# Variants of a minibinder against a tail assembly chaperone

The target is a tail assembly chaperone: MAEFVLTASRFDFVVERDDKGHPIRVIKYRRGDAVTGLPDHQVSRLLAAGAIAPAAEVEEVVDAAQNIEQATAELADAQTDVEEARGDAATTVSELNTQLAEPARPKITATKKVWVEYAVARGWKAEDAEKLDKQELIEALA

The starting binder is: SQQIKRTIATLDRDLNATMKAAKKPTTIIIKLLEANAKKSKGGKKRDTLELLAKAKSFLAYVYALDKEVNAQILALKIALQ

This is the structural model for those sequences.
């Protein structure tokens, strides 16, 4: 596991110098690179400058962001499911209330008086219903 | 009449399942967001608290909807008697 991660854009670490102090070996880091093997004074300086961060802290931030992203998606899915169910229920309840409000069709053996009452419940004028016999009412109210 | 009774029973069962399926994961999400908010600071904490408020509002909505729909189903059952 890398100890630190570079958070600055670039960092050149001089590993080896010649007898006159000129760099001979340089490791070039870029943002996101794992940074290991630094002397303590370099670690302290870079931490204070905000140029590196402990790898464990970066992982914790990434994990927390992923958890929030997943929670957001799951909440959106739940919201969609509930709204679909609400819409379906509203349609079903409306249809059932309409069916329950409909007057019950009489048995064929019921009297003409009962069939006239049914016609009126269906919106007919009583005088129009009275003009028909039972069989005519049965057929017209099919 | 038996068809209407079956439709009401199916609606009741399906709605109860959907509301339960929304309540449980939303409650878990709320606990997750509460924990993350305690560990967060600055803008990340603010964003987390905003999402937490949305999740709590949604859970309250689900409970209210559940109550309203159950009342409508009961009214249908009574009307069928």
């Amino acid at each position: 596991m890398a100890e630190f991660v570079l958070t600055a854009s670039r960092f050149d670490f001089v590993v080896e110098r010649d007898d006159k102090g000129h760099p001979i070996r340089v490791i070039k880091y870029r943002r996101g690179d794992a940074v290991t093997g630094l002397p303590d004074h370099q670690v302290s300086r870079l931490l204070a400058a905000g140029a590196i961060a402990p790898a464990a802290e970066v992982e914790e931030v990434v994990d927390a962001a992923q958890n929030i992203e997943q929670a957001t998606a799951e909440l959106a899915d739940a919201q969609t499911d509930v709204e679909e169910a609400r819409g379906d229920a509203a349609t079903t309840v409306s249809e059932l209330n309409t069916q329950l409000a409909e007057p019950a069709r009489p048995k064929i053996t019921a009297t003409k008086k009962v069939w006239v009452e049914y016609a009126v419940a269906r919106g007919w004028k009583a005088e129009d219903a009275e003009k028909l016999d039972k069989q005519e009412l049965i057929e017209a109210l099919a | 009449s038996q068809q209407i009774k079956r439709t009401i029973a199916t609606l009741d069962r399906d709605l109860n399942a959907t509301m339960k399926a929304a309540k449980k994961p939303t409650t878990i999400i709320i606990k997750l967001l509460e924990a993350n908010a305690k560990k967060s600071k600055g803008g990340k904490k603010r964003d987390t608290l905003e999402l937490l408020a949305k999740a709590k509002s949604f859970l309250a909505y689900v409970y209210a909807l559940d109550k309203e729909v159950n009342a409508q189903i009961l009214a249908l059952k009574i009307a069928l008697q």

All structures here are computed, and the effects on binding are estimates drawn from them, untested by experiment.

## L to T at position 76

Modelled with the target, this variant seems a weaker binder than the starting design, which is our reference until something improves on it. L76, on the binder's second helix, rests against target V93 and L96; with threonine, the binder cannot be placed reliably. The shorter, more polar side chain probably covers that hydrophobic patch poorly.

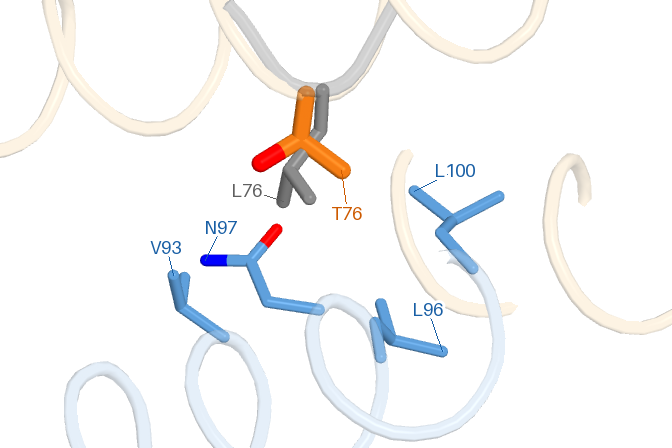
L to T at position 76, with the old side chain gray, the new one orange, and target V93, L96, N97 and L100 blue. Throughout, dashed lines are the polar contacts of just the one model drawn; the text counts only contacts that most of the models share.

## I to V at position 8

This change leaves predicted affinity about where it was, and is not kept. I8, on the first helix, only grazes target L96, as does valine, so the missing methyl group apparently matters little. Elsewhere, binder L51 picks up target T72 without evident benefit.

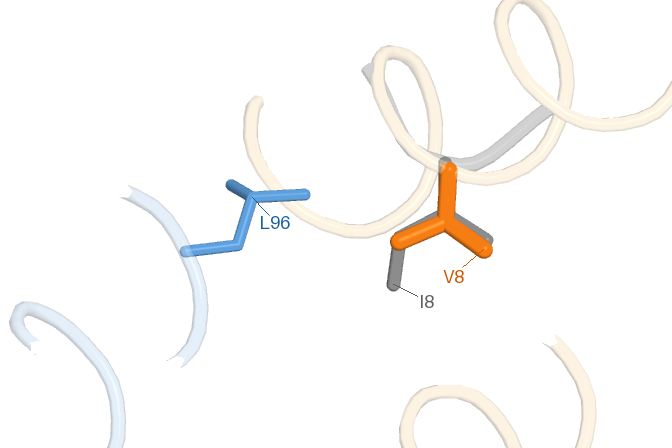
I to V at position 8, beside target L96.

## T to K at position 7

The binder bearing this lysine is expected to engage the target about as tightly as the reference, which stands. Either side chain lies against target L96, lysine presumably using its aliphatic stem. Binder L51 gains target T72, while binder I4 loses L96.

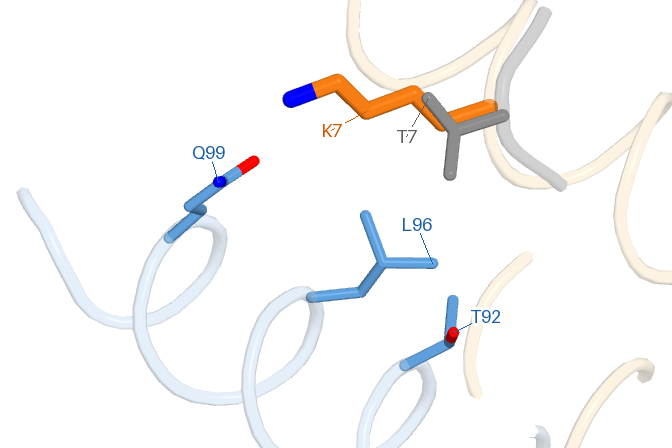
T to K at position 7, with target T92, L96 and Q99.

## L to F at position 76

The prediction for phenylalanine here is a probable wash, so leucine stays. The ring keeps target V93 and L96 and extends to N97 and L100, while binder I4 shifts from target L96 to Q99. Leucine may already supply most of the useful burial.

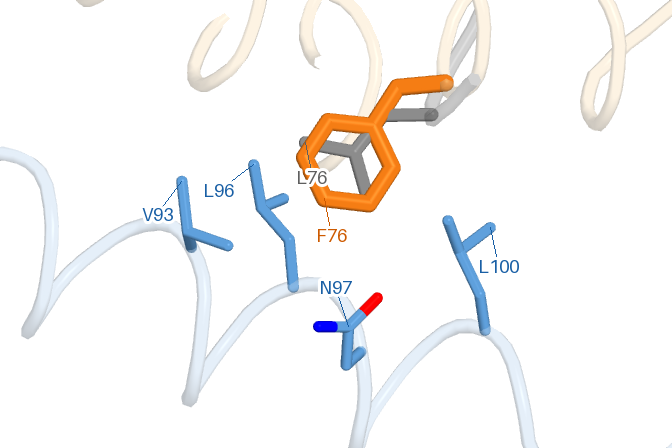
L to F at position 76, with target V93, L96, N97 and L100.

## L to D at position 76

With aspartate here, the binder's hold is predicted to loosen greatly, and the change is dropped. Leucine's packing against target V93 and L96 gives way to an uncertain binding mode. Stripping water from a carboxylate beside hydrocarbon is costly, which could explain why aspartate fares worse than threonine.

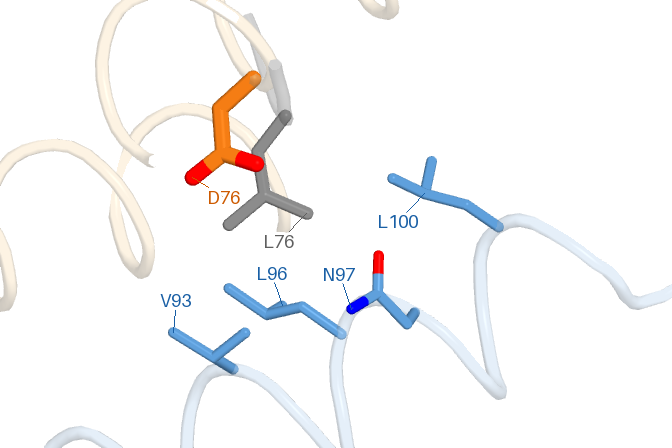
L to D at position 76, overlaid on the reference pose, with target V93, L96, N97 and L100.

## A to L at position 22

For this variant, the modelled interface binds worse, so alanine stays. Binder A22 just brushes target V82, and with leucine no convincing complex emerges. I suspect there is too little room between the helices, though without a dependable structure that remains a guess.

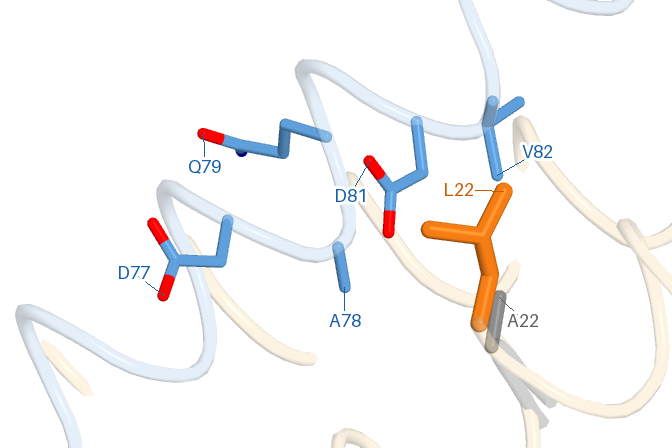
A to L at position 22, overlaid on the reference pose, with target A78, D81 and V82.

## Y to K at position 61

The lysine variant appears a weaker binder in the model and is set aside. Binder Y61 both leans on target E83 and hydrogen-bonds to it. Lysine could in principle pair with that glutamate, but the binder's placement becomes doubtful, suggesting that charge cannot replace the ring.

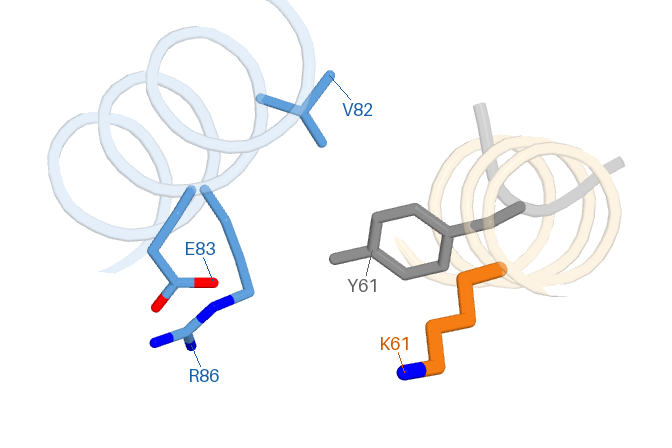
Y to K at position 61, with target V82, E83 and R86.

## L to Y at position 32

This change has little effect on computed affinity and is not retained. Tyrosine preserves leucine's contact with target N67 and adds a hydrogen bond to it, while binder L51 meets target T72. The new bond may merely replace one to water.

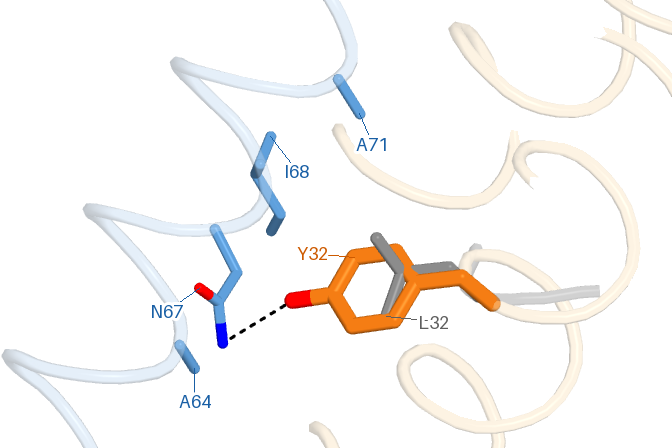
L to Y at position 32, with target A64, N67, I68 and A71.

## I to R at position 28

The binder bearing this arginine is predicted to engage the target more tightly than the reference. I28 has no consistent partner across the interface, whereas R28 forms a salt bridge with target E74. Length and positive charge together seem to put an idle position to work, and this variant becomes the reference.

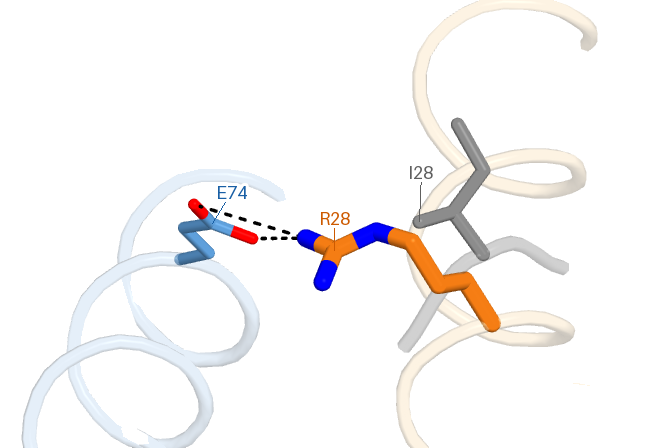
I to R at position 28, beside target E74.

## K to R at position 67

The computed verdict on this swap is probably no difference, so lysine stays. Neither side chain makes lasting contact with the target, and the charge is conserved, leaving little for the interface to respond to.

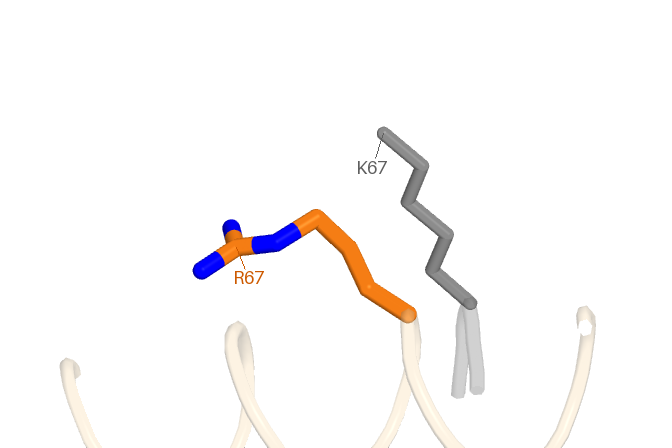
K to R at position 67, with no target residue near enough to draw.

## L to M at position 65

With methionine present, the binder's grip is expected to slacken, and the change is discarded. Binder L65 sits against target R86; methionine keeps that contact and also reaches V82. The contacts therefore don't explain the loss, although ordering a more flexible side chain may carry a cost.

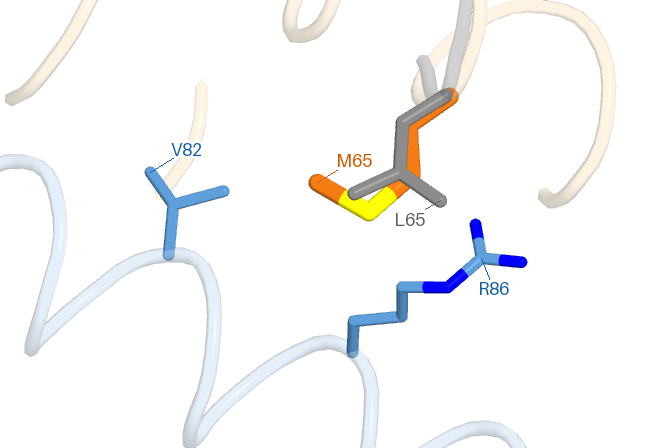
L to M at position 65, with target V82 and R86.

## L to F at position 76, alongside R28

For this variant, the modelled interface binds much as before, and the reference is unchanged. The ring again adds target N97 and L100 to leucine's V93 and L96. Binder I4 trades target L96 for Q99 as binder I8 settles onto L96, which looks like a reshuffling without net gain.

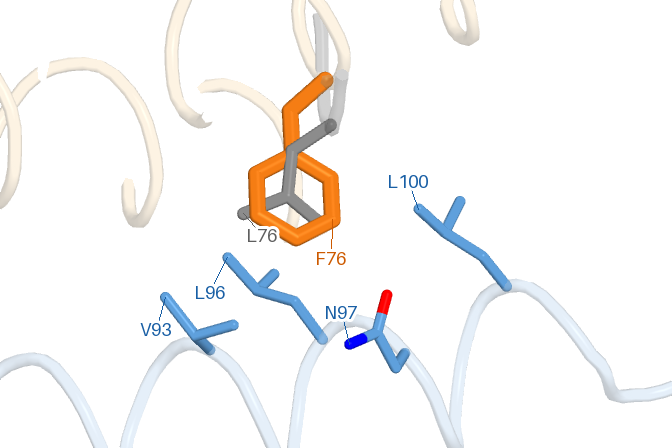
L to F at position 76, near target V93, L96, N97 and L100.

## F to H at position 58

Modelled in the complex, the histidine variant looks a weaker binder and goes no further. Binder F58 spans target L75, A78, Q79 and V82, while histidine retains only L75 and Q79. This largely nonpolar surface seems to need the bigger, more hydrophobic ring.

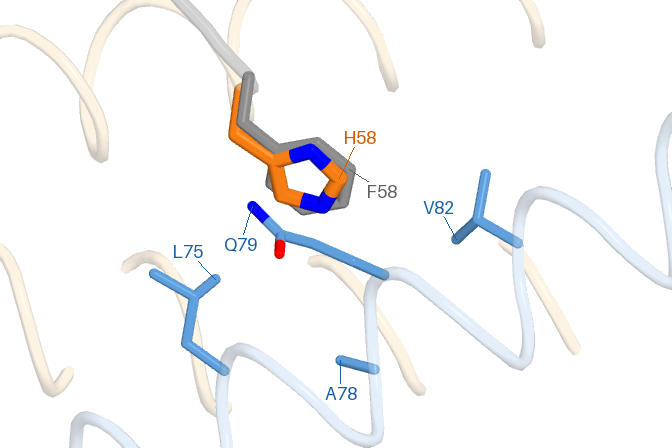
F to H at position 58, with target L75, A78, Q79 and V82.

## L to Y at position 11

This change compromises predicted affinity, so leucine stays. Tyrosine keeps leucine's contacts with target A89 and T92 and hydrogen-bonds to the A89 backbone. Binder I8 gains target L96 and binder V69 gains A89, but binder I4 comes off L96 and binder L15 loses target A85 and A89. The bulkier residue may win its hydrogen bond at its neighbours' expense.

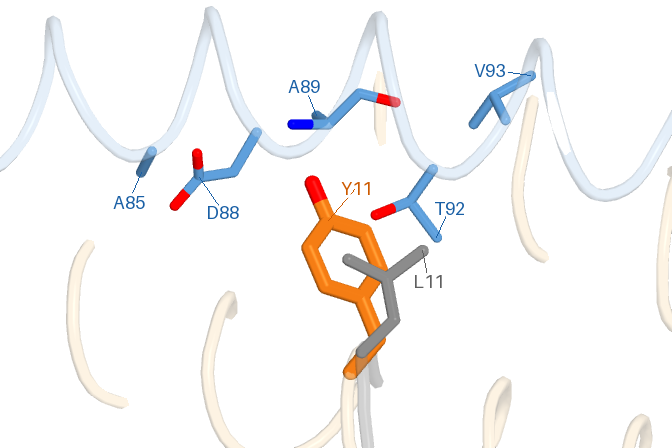
L to Y at position 11, with target A85, A89 and T92.

## L to F at position 15

With this phenylalanine, the binder is computed to engage more tightly than the reference. Like leucine, it lies over target A85 and A89, and binder M19 now reaches target V82. Alanines leave a shallow hollow on a helix face, which a broad ring plausibly fills better. F15 joins R28 in the reference.

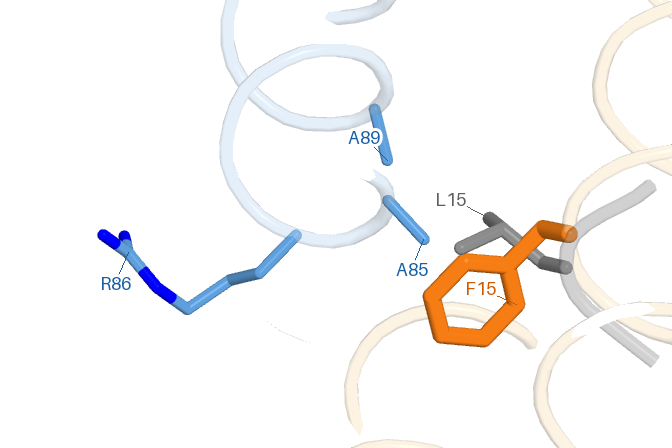
L to F at position 15, with target A85, R86 and A89.

## K to I at position 44

The prediction for isoleucine here is a probable improvement. K44, near the start of the second helix, only skims target V61, whereas I44 nestles against the target's helical V61 and A64 and its loop residue T7. A branched hydrophobe likely suits that niche better than a charged side chain.

Binder L33 also gains target A71, and binder N36 meets target A64 and hydrogen-bonds to its backbone, while the salt bridge from binder K39 to target E60 is lost. I44 is carried into the reference.

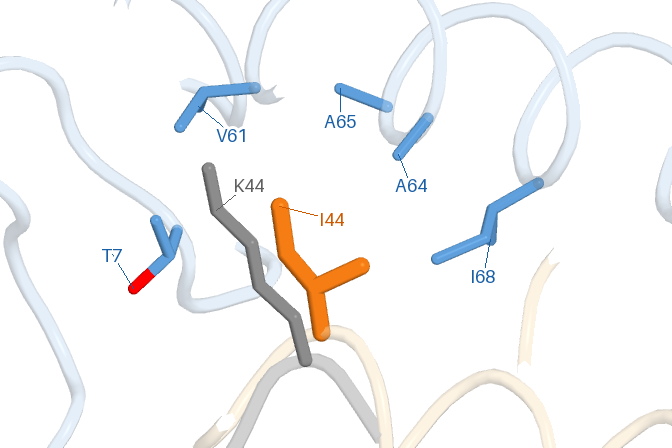
K to I at position 44, with the old binder overlaid on the new pose, near target T7, V61 and A64.

## A to P at position 75

With proline in place, the binder's hold is expected to stay about the same, and the change is not adopted. Neither residue touches the target consistently, though binder I8 gains target L96. Proline usually disturbs a helix; lying near the chain's end may make it tolerable.

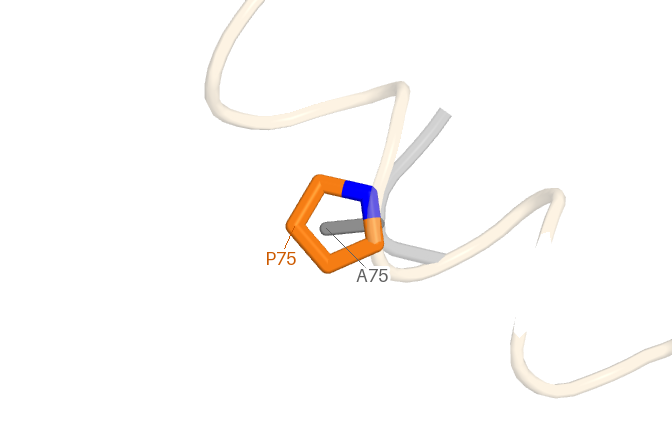
A to P at position 75, with no target residue close enough to show.

## L to F at position 76, alongside F15, R28 and I44

This variant's interface is predicted to bind much like the reference's, so leucine remains. Phenylalanine still covers target V93 and L96 and adds N97 and L100, while binder I8 replaces I4 against L96. The wider footprint again brings no apparent advantage.

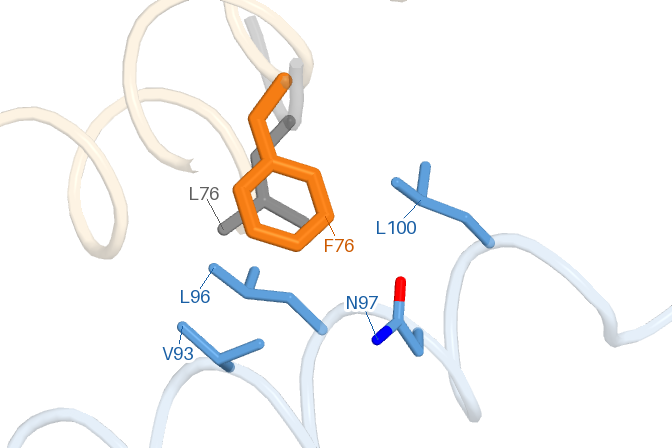
L to F at position 76, beside target V93, L96, N97 and L100.

## What the target wants from a binder

The best design combines L to F at position 15, I to R at position 28 and K to I at position 44. Its interface is modelled with confidence, and it is predicted to bind far better than the start.

Its sequence is: SQQIKRTIATLDRDFNATMKAAKKPTTRIIKLLEANAKKSKGGIKRDTLELLAKAKSFLAYVYALDKEVNAQILALKIALQ

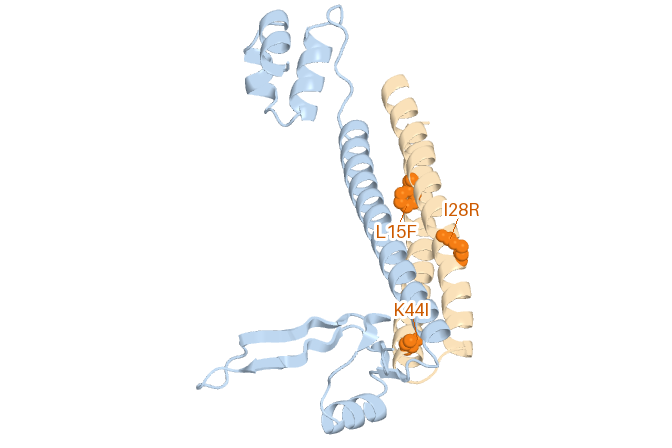
The whole final complex, with the target pale blue, the binder pale orange and the changed side chains as orange spheres.

The predictions favor a long hydrophobic stripe laid along the target's helical surface. Binder I44 holds one end, at target T7, V61 and A64. In the middle, phenylalanine suits both position 58, over target L75 to V82, and position 15, over target A85 and A89. At the far end, position 76 needs a sizeable hydrophobe against target V93 and L96, with leucine and phenylalanine serving about equally. Beside the stripe, arginine at 28 complements target E74.

On the binder, the models prefer leucine to tyrosine at 11 and to methionine at 65. They also prefer tyrosine to lysine at 61, although Y61 is not among the final design's steady contacts. They argue against added bulk at 22, histidine at 58, and small polar residues at 76, above all aspartate.